# Shaping a minibinder for an archaeal ArnR1-like protein

The starting design is a helical minibinder of 79 residues. Its second and third helices lie against a helical surface of the target, an ArnR1-like winged helix-turn-helix domain-containing protein from Archaea.

Target: MTRSKSPPPSKAAERLMEYLDIIKMAQDQRGKALWYDIYRRAGNQYQTDSMIQYLQDNGLIGGNKEEGYHMTEKGHTWHDILKKHRDLVGVLTRELSGDRRKEW

Starting design: MTEEEVEAMSNEELRRFLRIIMKRQNRLIRLMENGGDPDPKMIQTKQDMLARQARLIVRVLRRRRAEEEEEEEEEEEEQ

Co-folded model of the target and the binder:
Amino acid sequence: MTRSKSPPPSKAAERLMEYLDIIKMAQDQRGKALWYDIYRRAGNQYQTDSMIQYLQDNGLIGGNKEEGYHMTEKGHTWHDILKKHRDLVGVLTRELSGDRRKEW
Amino acid sequence: MTEEEVEAMSNEELRRFLRIIMKRQNRLIRLMENGGDPDPKMIQTKQDMLARQARLIVRVLRRRRAEEEEEEEEEEEEQ
Repeated sequence: MTRSKSPPPSKAAERLMEYLDIIKMAQDQRGKALWYDIYRRAGNQYQTDSMIQYLQDNGLIGGNKEEGYHMTEKGHTWHDILKKHRDLVGVLTRELSGDRRKEW
Repeated sequence: MTEEEVEAMSNEELRRFLRIIMKRQNRLIRLMENGGDPDPKMIQTKQDMLARQARLIVRVLRRRRAEEEEEEEEEEEEQ
């Protein structure tokens, strides 16, 4: 039995964008994001630590658990790209779904 | 594609292009996430080109739908 946990590309991108949203909001409000801010979305320690490691490995956030985390310039750039992706896919999905209904 | 080329296409052809654009967007995101640290500017440039093309196609499809709805309303009133 395989527990492959790579979600579909669009779903993985949406999840990544949501975490970057959380970090950006925490940084805007308090100057930094805490480990717990990410835990609230992830739900458990393993997923929290895994997401933080991914974000750090790709250079999207800086800092550490003790001092708090912040988005890097690369992180802001990825966040913008992911937001535009979500918005565009949403428009395309609505247009393609609505057209199918219309043809019926 | 130019506006003139899009206007010459059927709704079916335009929807096919939107599906291609969606697939290319998804691949672009996968490349960004897993592709050996590609240049974010290149990703943004390609994303912007795809978005411009999609906006043009969606604009035409929405206009055509609005025209069809006006024609349907006129036919219902006449009947």

All structures and outcomes here are computed rather than measured, so real binding may differ.

From helix 2, the binder's Leu18 and Met22 rest on the target's Leu92, Gln25 and Asn26 hydrogen-bond to its His85, and Met32 meets its Trp78, Ile81 and Leu82. The loop and helix 3 add salt bridges, from Asp37, Asp48 and Arg62 to the target's Lys74, Lys84 and Glu95 respectively.

Each variant is compared with the current lead, the best design so far. Substitutions always refer to the binder.

## 1. I29V and A54E

Problem: What happens with I29V in helix 2 and A54E in helix 3?

Solution: The pair is predicted to be harmful. Val29 keeps the target's His85 but no longer reaches Leu82. Glu54 gains contact with the target's Leu88, Val91 and Leu92, though a charge probably suits these greasy neighbours poorly.

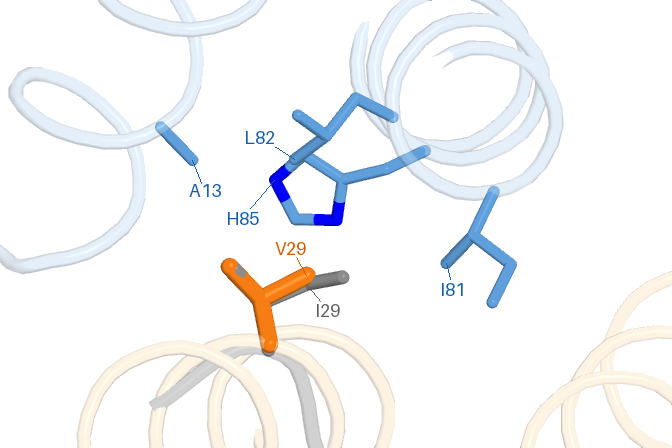
I29V near the target's Leu82 and His85, with the old side chain gray, the new one orange and target residues blue. Only one of the repeated predictions is pictured each time, with dashes for its possible hydrogen bonds; some don't hold up in repeat predictions, and the text doesn't count them.

## 2. N26Y and Q44N

Problem: How do N26Y in helix 2 and Q44N in helix 3 fare?

Solution: Together they are predicted to be helpful, and the variant becomes the current lead. Tyr26 trades a hydrogen bond to the target's His85 for ring packing against Pro9, His85 and Val89. Asn44 leaves the target's Ile81 and hydrogen-bonds to Lys84. Either could supply the gain.

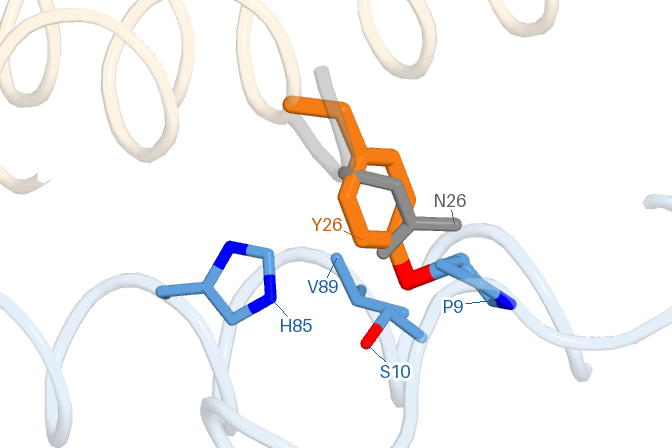
N26Y with the target's Pro9, Ser10, His85 and Val89.

## 3. I21M, M32I and N44K

Problem: What follows from I21M, M32I and N44K?

Solution: The prediction is a harmful change. Residue 21 still only grazes the target's Leu92, while branched Ile32 keeps Trp78 and Ile81 but loses Leu82. Lys44 touches the target's Ile81 and gives up the hydrogen bond to Lys84, whose like charge may repel it.

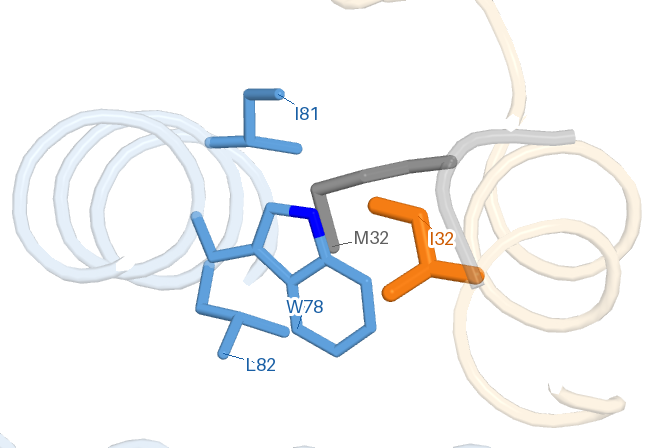
M32I beside the target's Trp78, Ile81 and Leu82.

## 4. M22I, Y26S and L50V

Problem: Where do M22I, Y26S and L50V take the design?

Solution: They are predicted to be very harmful. Ile22 still meets the target's Leu92, and residue 50 remains at the edge of Leu88. Small Ser26, however, scarcely reaches the target's His85, and the binder's Gln25 loses its hold there too. The missing ring is a plausible cause.

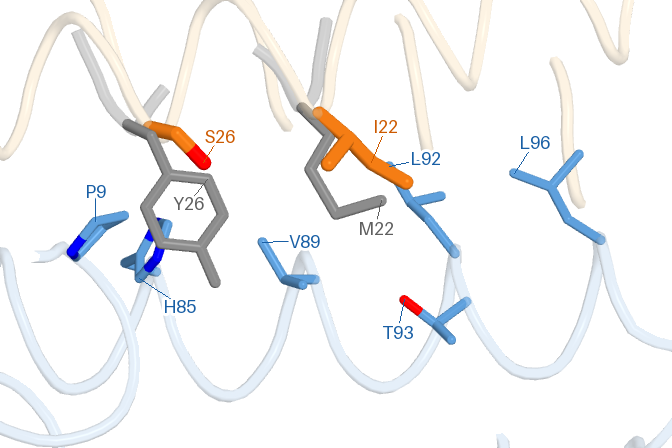
M22I and Y26S near the target's Pro9, His85, Val89 and Leu92.

## 5. L18M and V58I

Problem: What do the hydrophobic substitutions L18M and V58I do?

Solution: This variant is predicted to be harmless, with no clear gain, so the current lead stays. Met18 retains the target's Leu92 and Leu96 and adds Glu95, while Ile58 adds Val91. These sites seem to tolerate similar side chains.

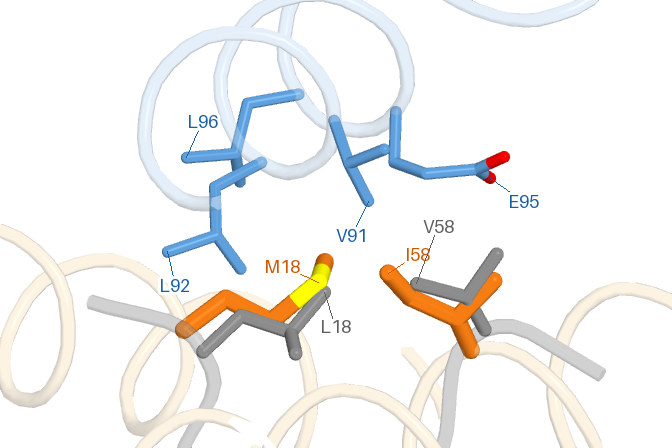
L18M and V58I facing the target's Val91, Leu92, Glu95 and Leu96.

## 6. D37Q and N44D

Problem: What comes of D37Q in the loop and N44D in helix 3?

Solution: The expected effect is neutral. Gln37 loses the salt bridge to the target's Lys74, while Asp44 turns the hydrogen bond with Lys84 into a salt bridge. The two may cancel, or neither may matter much.

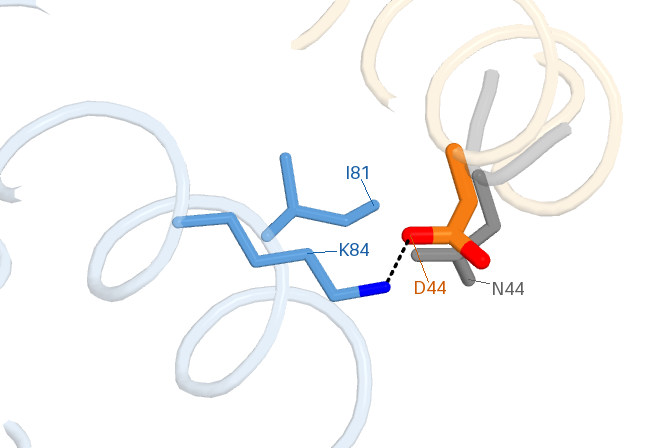
N44D beside the target's Ile81 and Lys84.

## 7. L18F, Q25A and L50A

Problem: How does the design respond to L18F, Q25A and L50A?

Solution: The combination is predicted to be severely harmful. The binder has no reliable placement, so its new contacts cannot be read. Rigid Phe18 might crowd the target's Leu92 and Leu96, where leucine and methionine fit, and the alanines remove side chains near Leu88.

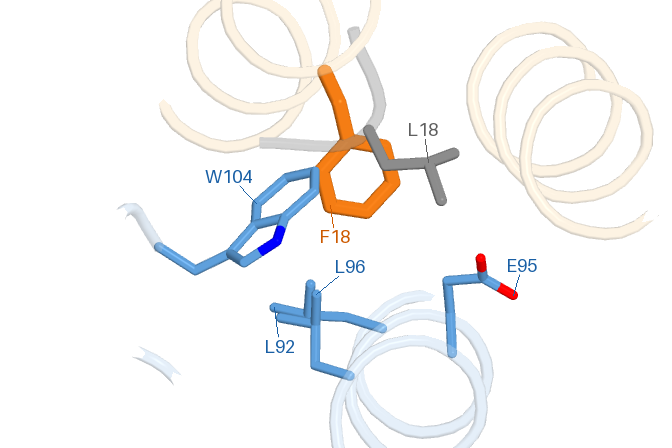
L18F with the target's Leu92, Glu95, Leu96 and Trp104.

## 8. L50W and R62N

Problem: What is the effect of L50W and R62N, both in helix 3?

Solution: A harmful one is predicted. Despite its bulk, Trp50 only brushes the target's Leu88, as leucine did. Asn62 escapes the like charge of the target's Arg94 but forfeits the salt bridge to Glu95, perhaps the greater cost.

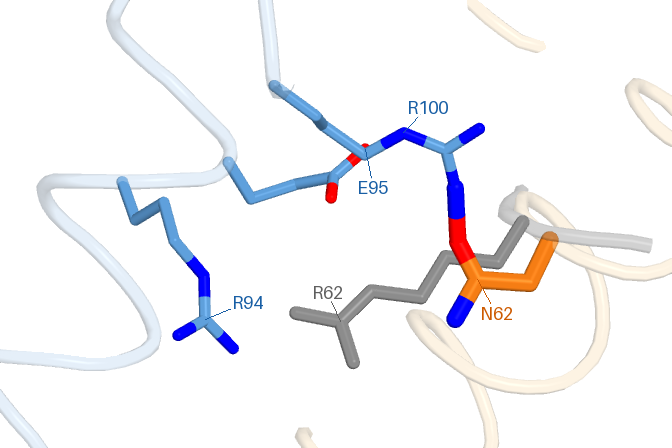
R62N near the target's Arg94, Glu95 and Arg100.

## 9. Y26W and I29F

Problem: What do the larger side chains of Y26W and I29F bring?

Solution: They are predicted to be very harmful. Trp26 keeps the target's His85 and Val89 and exchanges Pro9 for Ser10, while Phe29 adds Ala13. The contacts do not explain the decline, though two bulky rings a helical turn apart may strain the fit.

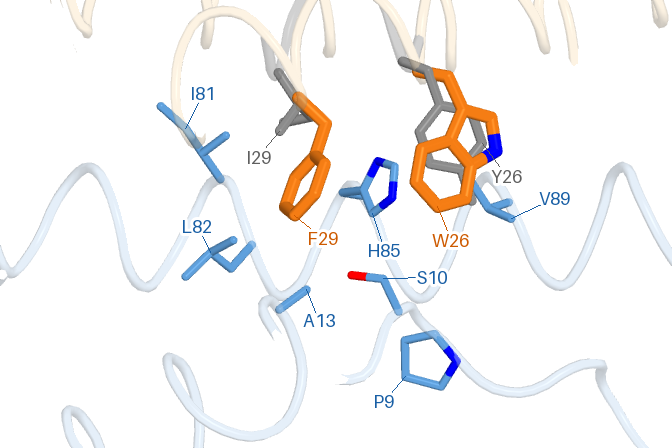
Y26W and I29F around the target's Ser10, Ala13, His85 and Val89.

## 10. M22E, Q47R and A51L

Problem: How do M22E, Q47R and A51L play out?

Solution: Great harm is predicted, and the binder's position becomes uncertain. Glu22 puts a charge where methionine covered the target's Leu92. Arg47 replaces a hydrogen-bond partner of the target's Ile81 backbone, near positive Lys84, and Leu51 adds bulk beside Leu88. Any of them could be responsible.

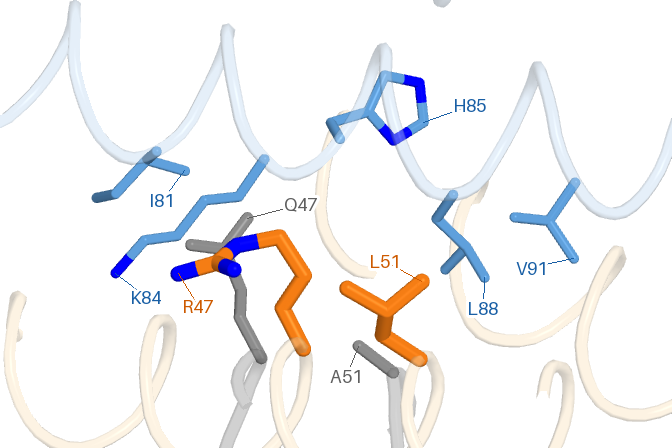
Q47R and A51L near the target's Ile81, Lys84 and Leu88.

## 11. Q25A and P40S

Problem: What happens when Q25A is paired with P40S?

Solution: The pair is predicted to be harmless, leaving the current lead in place. Ala25 loses the hydrogen bond to the target's His85, and Ser40 loosens contact with Thr77. That bond appears dispensable, so Q25A alone is unlikely to explain variant 7.

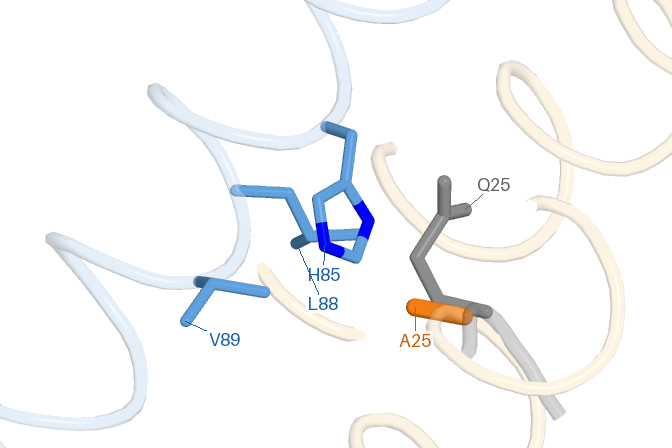
Q25A facing the target's His85, Leu88 and Val89.

## 12. M22A, M32Q and E33P

Problem: How does helix 2 take M22A, M32Q and E33P?

Solution: The variant is predicted to be harmful. Ala22 hardly reaches the target's Leu92, and polar Gln32 leaves Trp78, Ile81 and Leu82. Both it and Pro33 now skim the target's Asn58. Lost hydrophobic packing is a likely cause, and proline may also distort the helix.

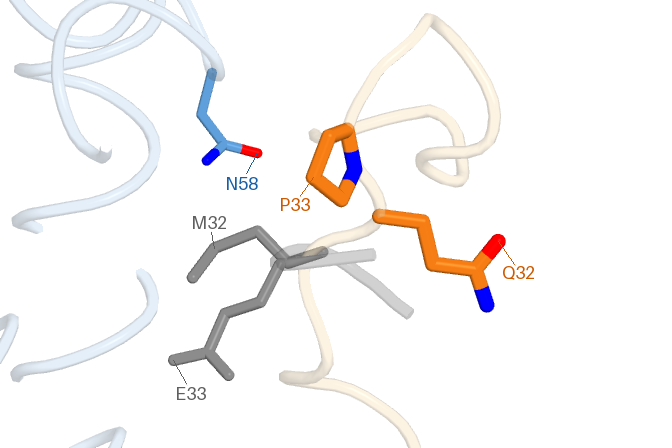
E33P and M32Q near the target's Asn58, with the old binder laid onto the new pose.

## 13. Q25N, Y26R and D37E

Problem: What results from Q25N, Y26R and D37E?

Solution: These are predicted to be harmful. Asn25 preserves the hydrogen bond to the target's His85, but Arg26 loses Pro9 and Val89, and Glu37 drops the bridge to Lys74. Since variant 6 tolerates losing that bridge, the missing tyrosine is the stronger suspect.

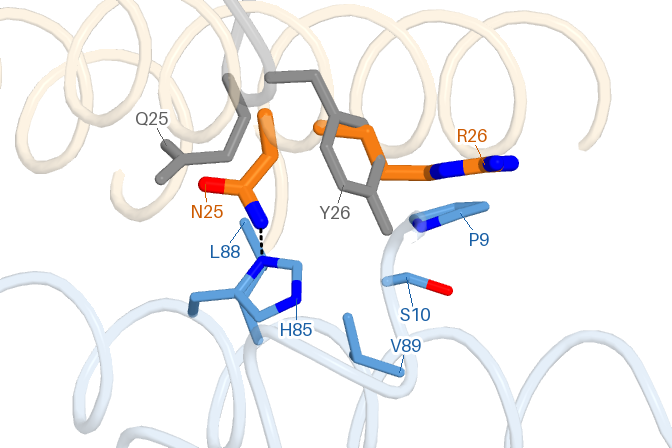
Q25N and Y26R with the target's Pro9, His85, Leu88 and Val89.

## 14. E33L, Q47M and E69A

Problem: What do E33L, Q47M and E69A change?

Solution: The set is predicted to be helpful and is carried forward as the current lead. Where glutamate made only glancing contact, Leu33 nestles against the target's Ala12 and Ala13, and its backbone hydrogen-bonds to Tyr54. Met47 exchanges its hold on the target's Ile81 for packing on Lys84 and His85. Residue 69 stays clear of the target. Better hydrophobic contact probably helps, though no substitution is tested alone.

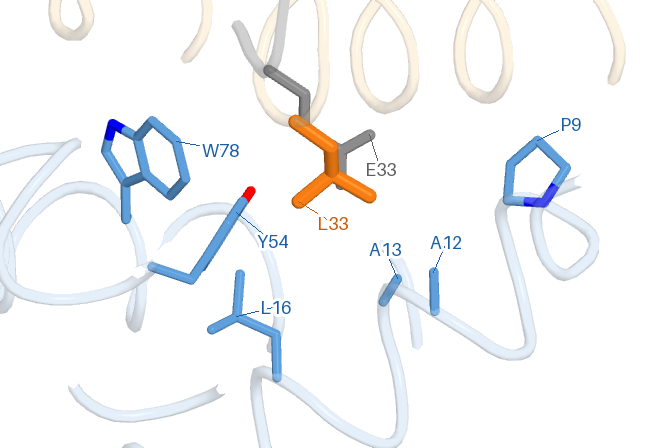
E33L among the target's Ala12, Ala13, Leu16 and Tyr54.

## 15. K41D and R52A

Problem: What does removing positive charges with K41D and R52A do?

Solution: It is predicted to be harmless, and the current lead is unchanged. Neither original helix 3 residue holds the target steadily, and Asp41 merely grazes its Thr77, which may be why so little changes.

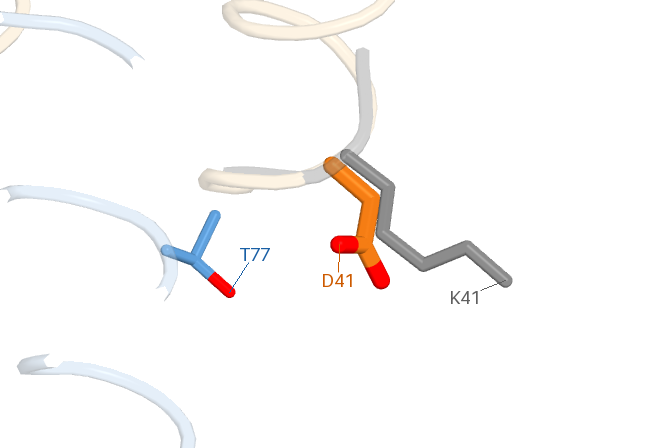
K41D near the target's Thr77.

## 16. R15I, Y26I and I43R

Problem: How do R15I, Y26I and I43R affect the design?

Solution: They are predicted to be very harmful, with no dependable binding arrangement. Arg15 lay against the target's Leu96, Tyr26 against Ser10, His85 and Val89, and Ile43 against Ile81. Losing the ring or placing a charge on Ile81 could each be costly.

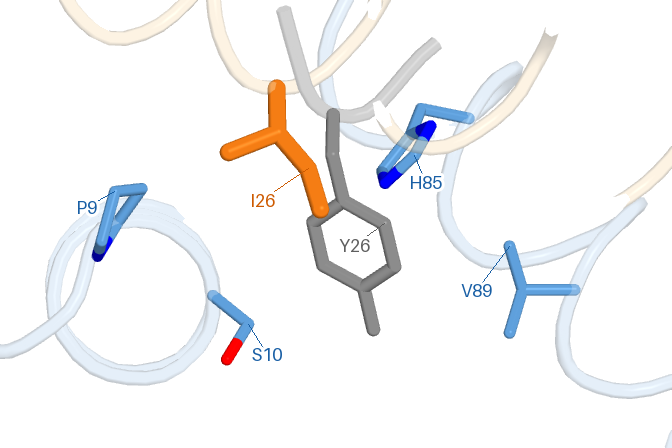
Y26I with the target's Pro9, Ser10, His85 and Val89.

## What this target wants

The best design is variant 14, which carries N26Y, E33L, Q44N, Q47M and E69A. It is predicted to improve on the start, with a confidently modelled interface.

Final design: MTEEEVEAMSNEELRRFLRIIMKRQYRLIRLMLNGGDPDPKMINTKMDMLARQARLIVRVLRRRRAEEAEEEEEEEEEQ

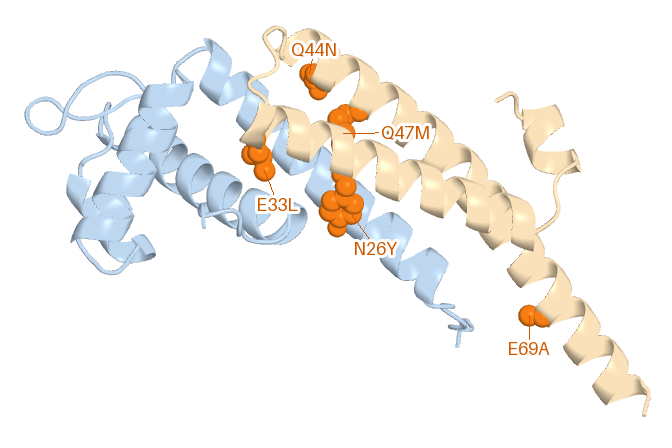
The final complex, with the target pale blue, the binder pale orange and side chains that differ from the start as orange spheres.

The predictions favor hydrophobic packing along helix 2: leucine or methionine at 18 and methionine at 22 over the target's Leu92, tyrosine at 26 and isoleucine at 29 on His85, methionine at 32 against Trp78, Ile81 and Leu82, and leucine at 33 by Ala12 and Ala13. In helix 3 they favor isoleucine at 43 on the target's Ile81, asparagine or aspartate at 44 and methionine at 47 beside Lys84, and arginine at 62 for Glu95. Binder positions 25, 37, 41 and 52 look more forgiving.

The predictions argue against replacing the binder's Tyr26, shrinking Met22 or Met32, adding bulky rings at 18 or 29, and placing charges against hydrophobic patches or positive side chains near the target's Lys84. Because substitutions always come in groups, each of these preferences remains an inference.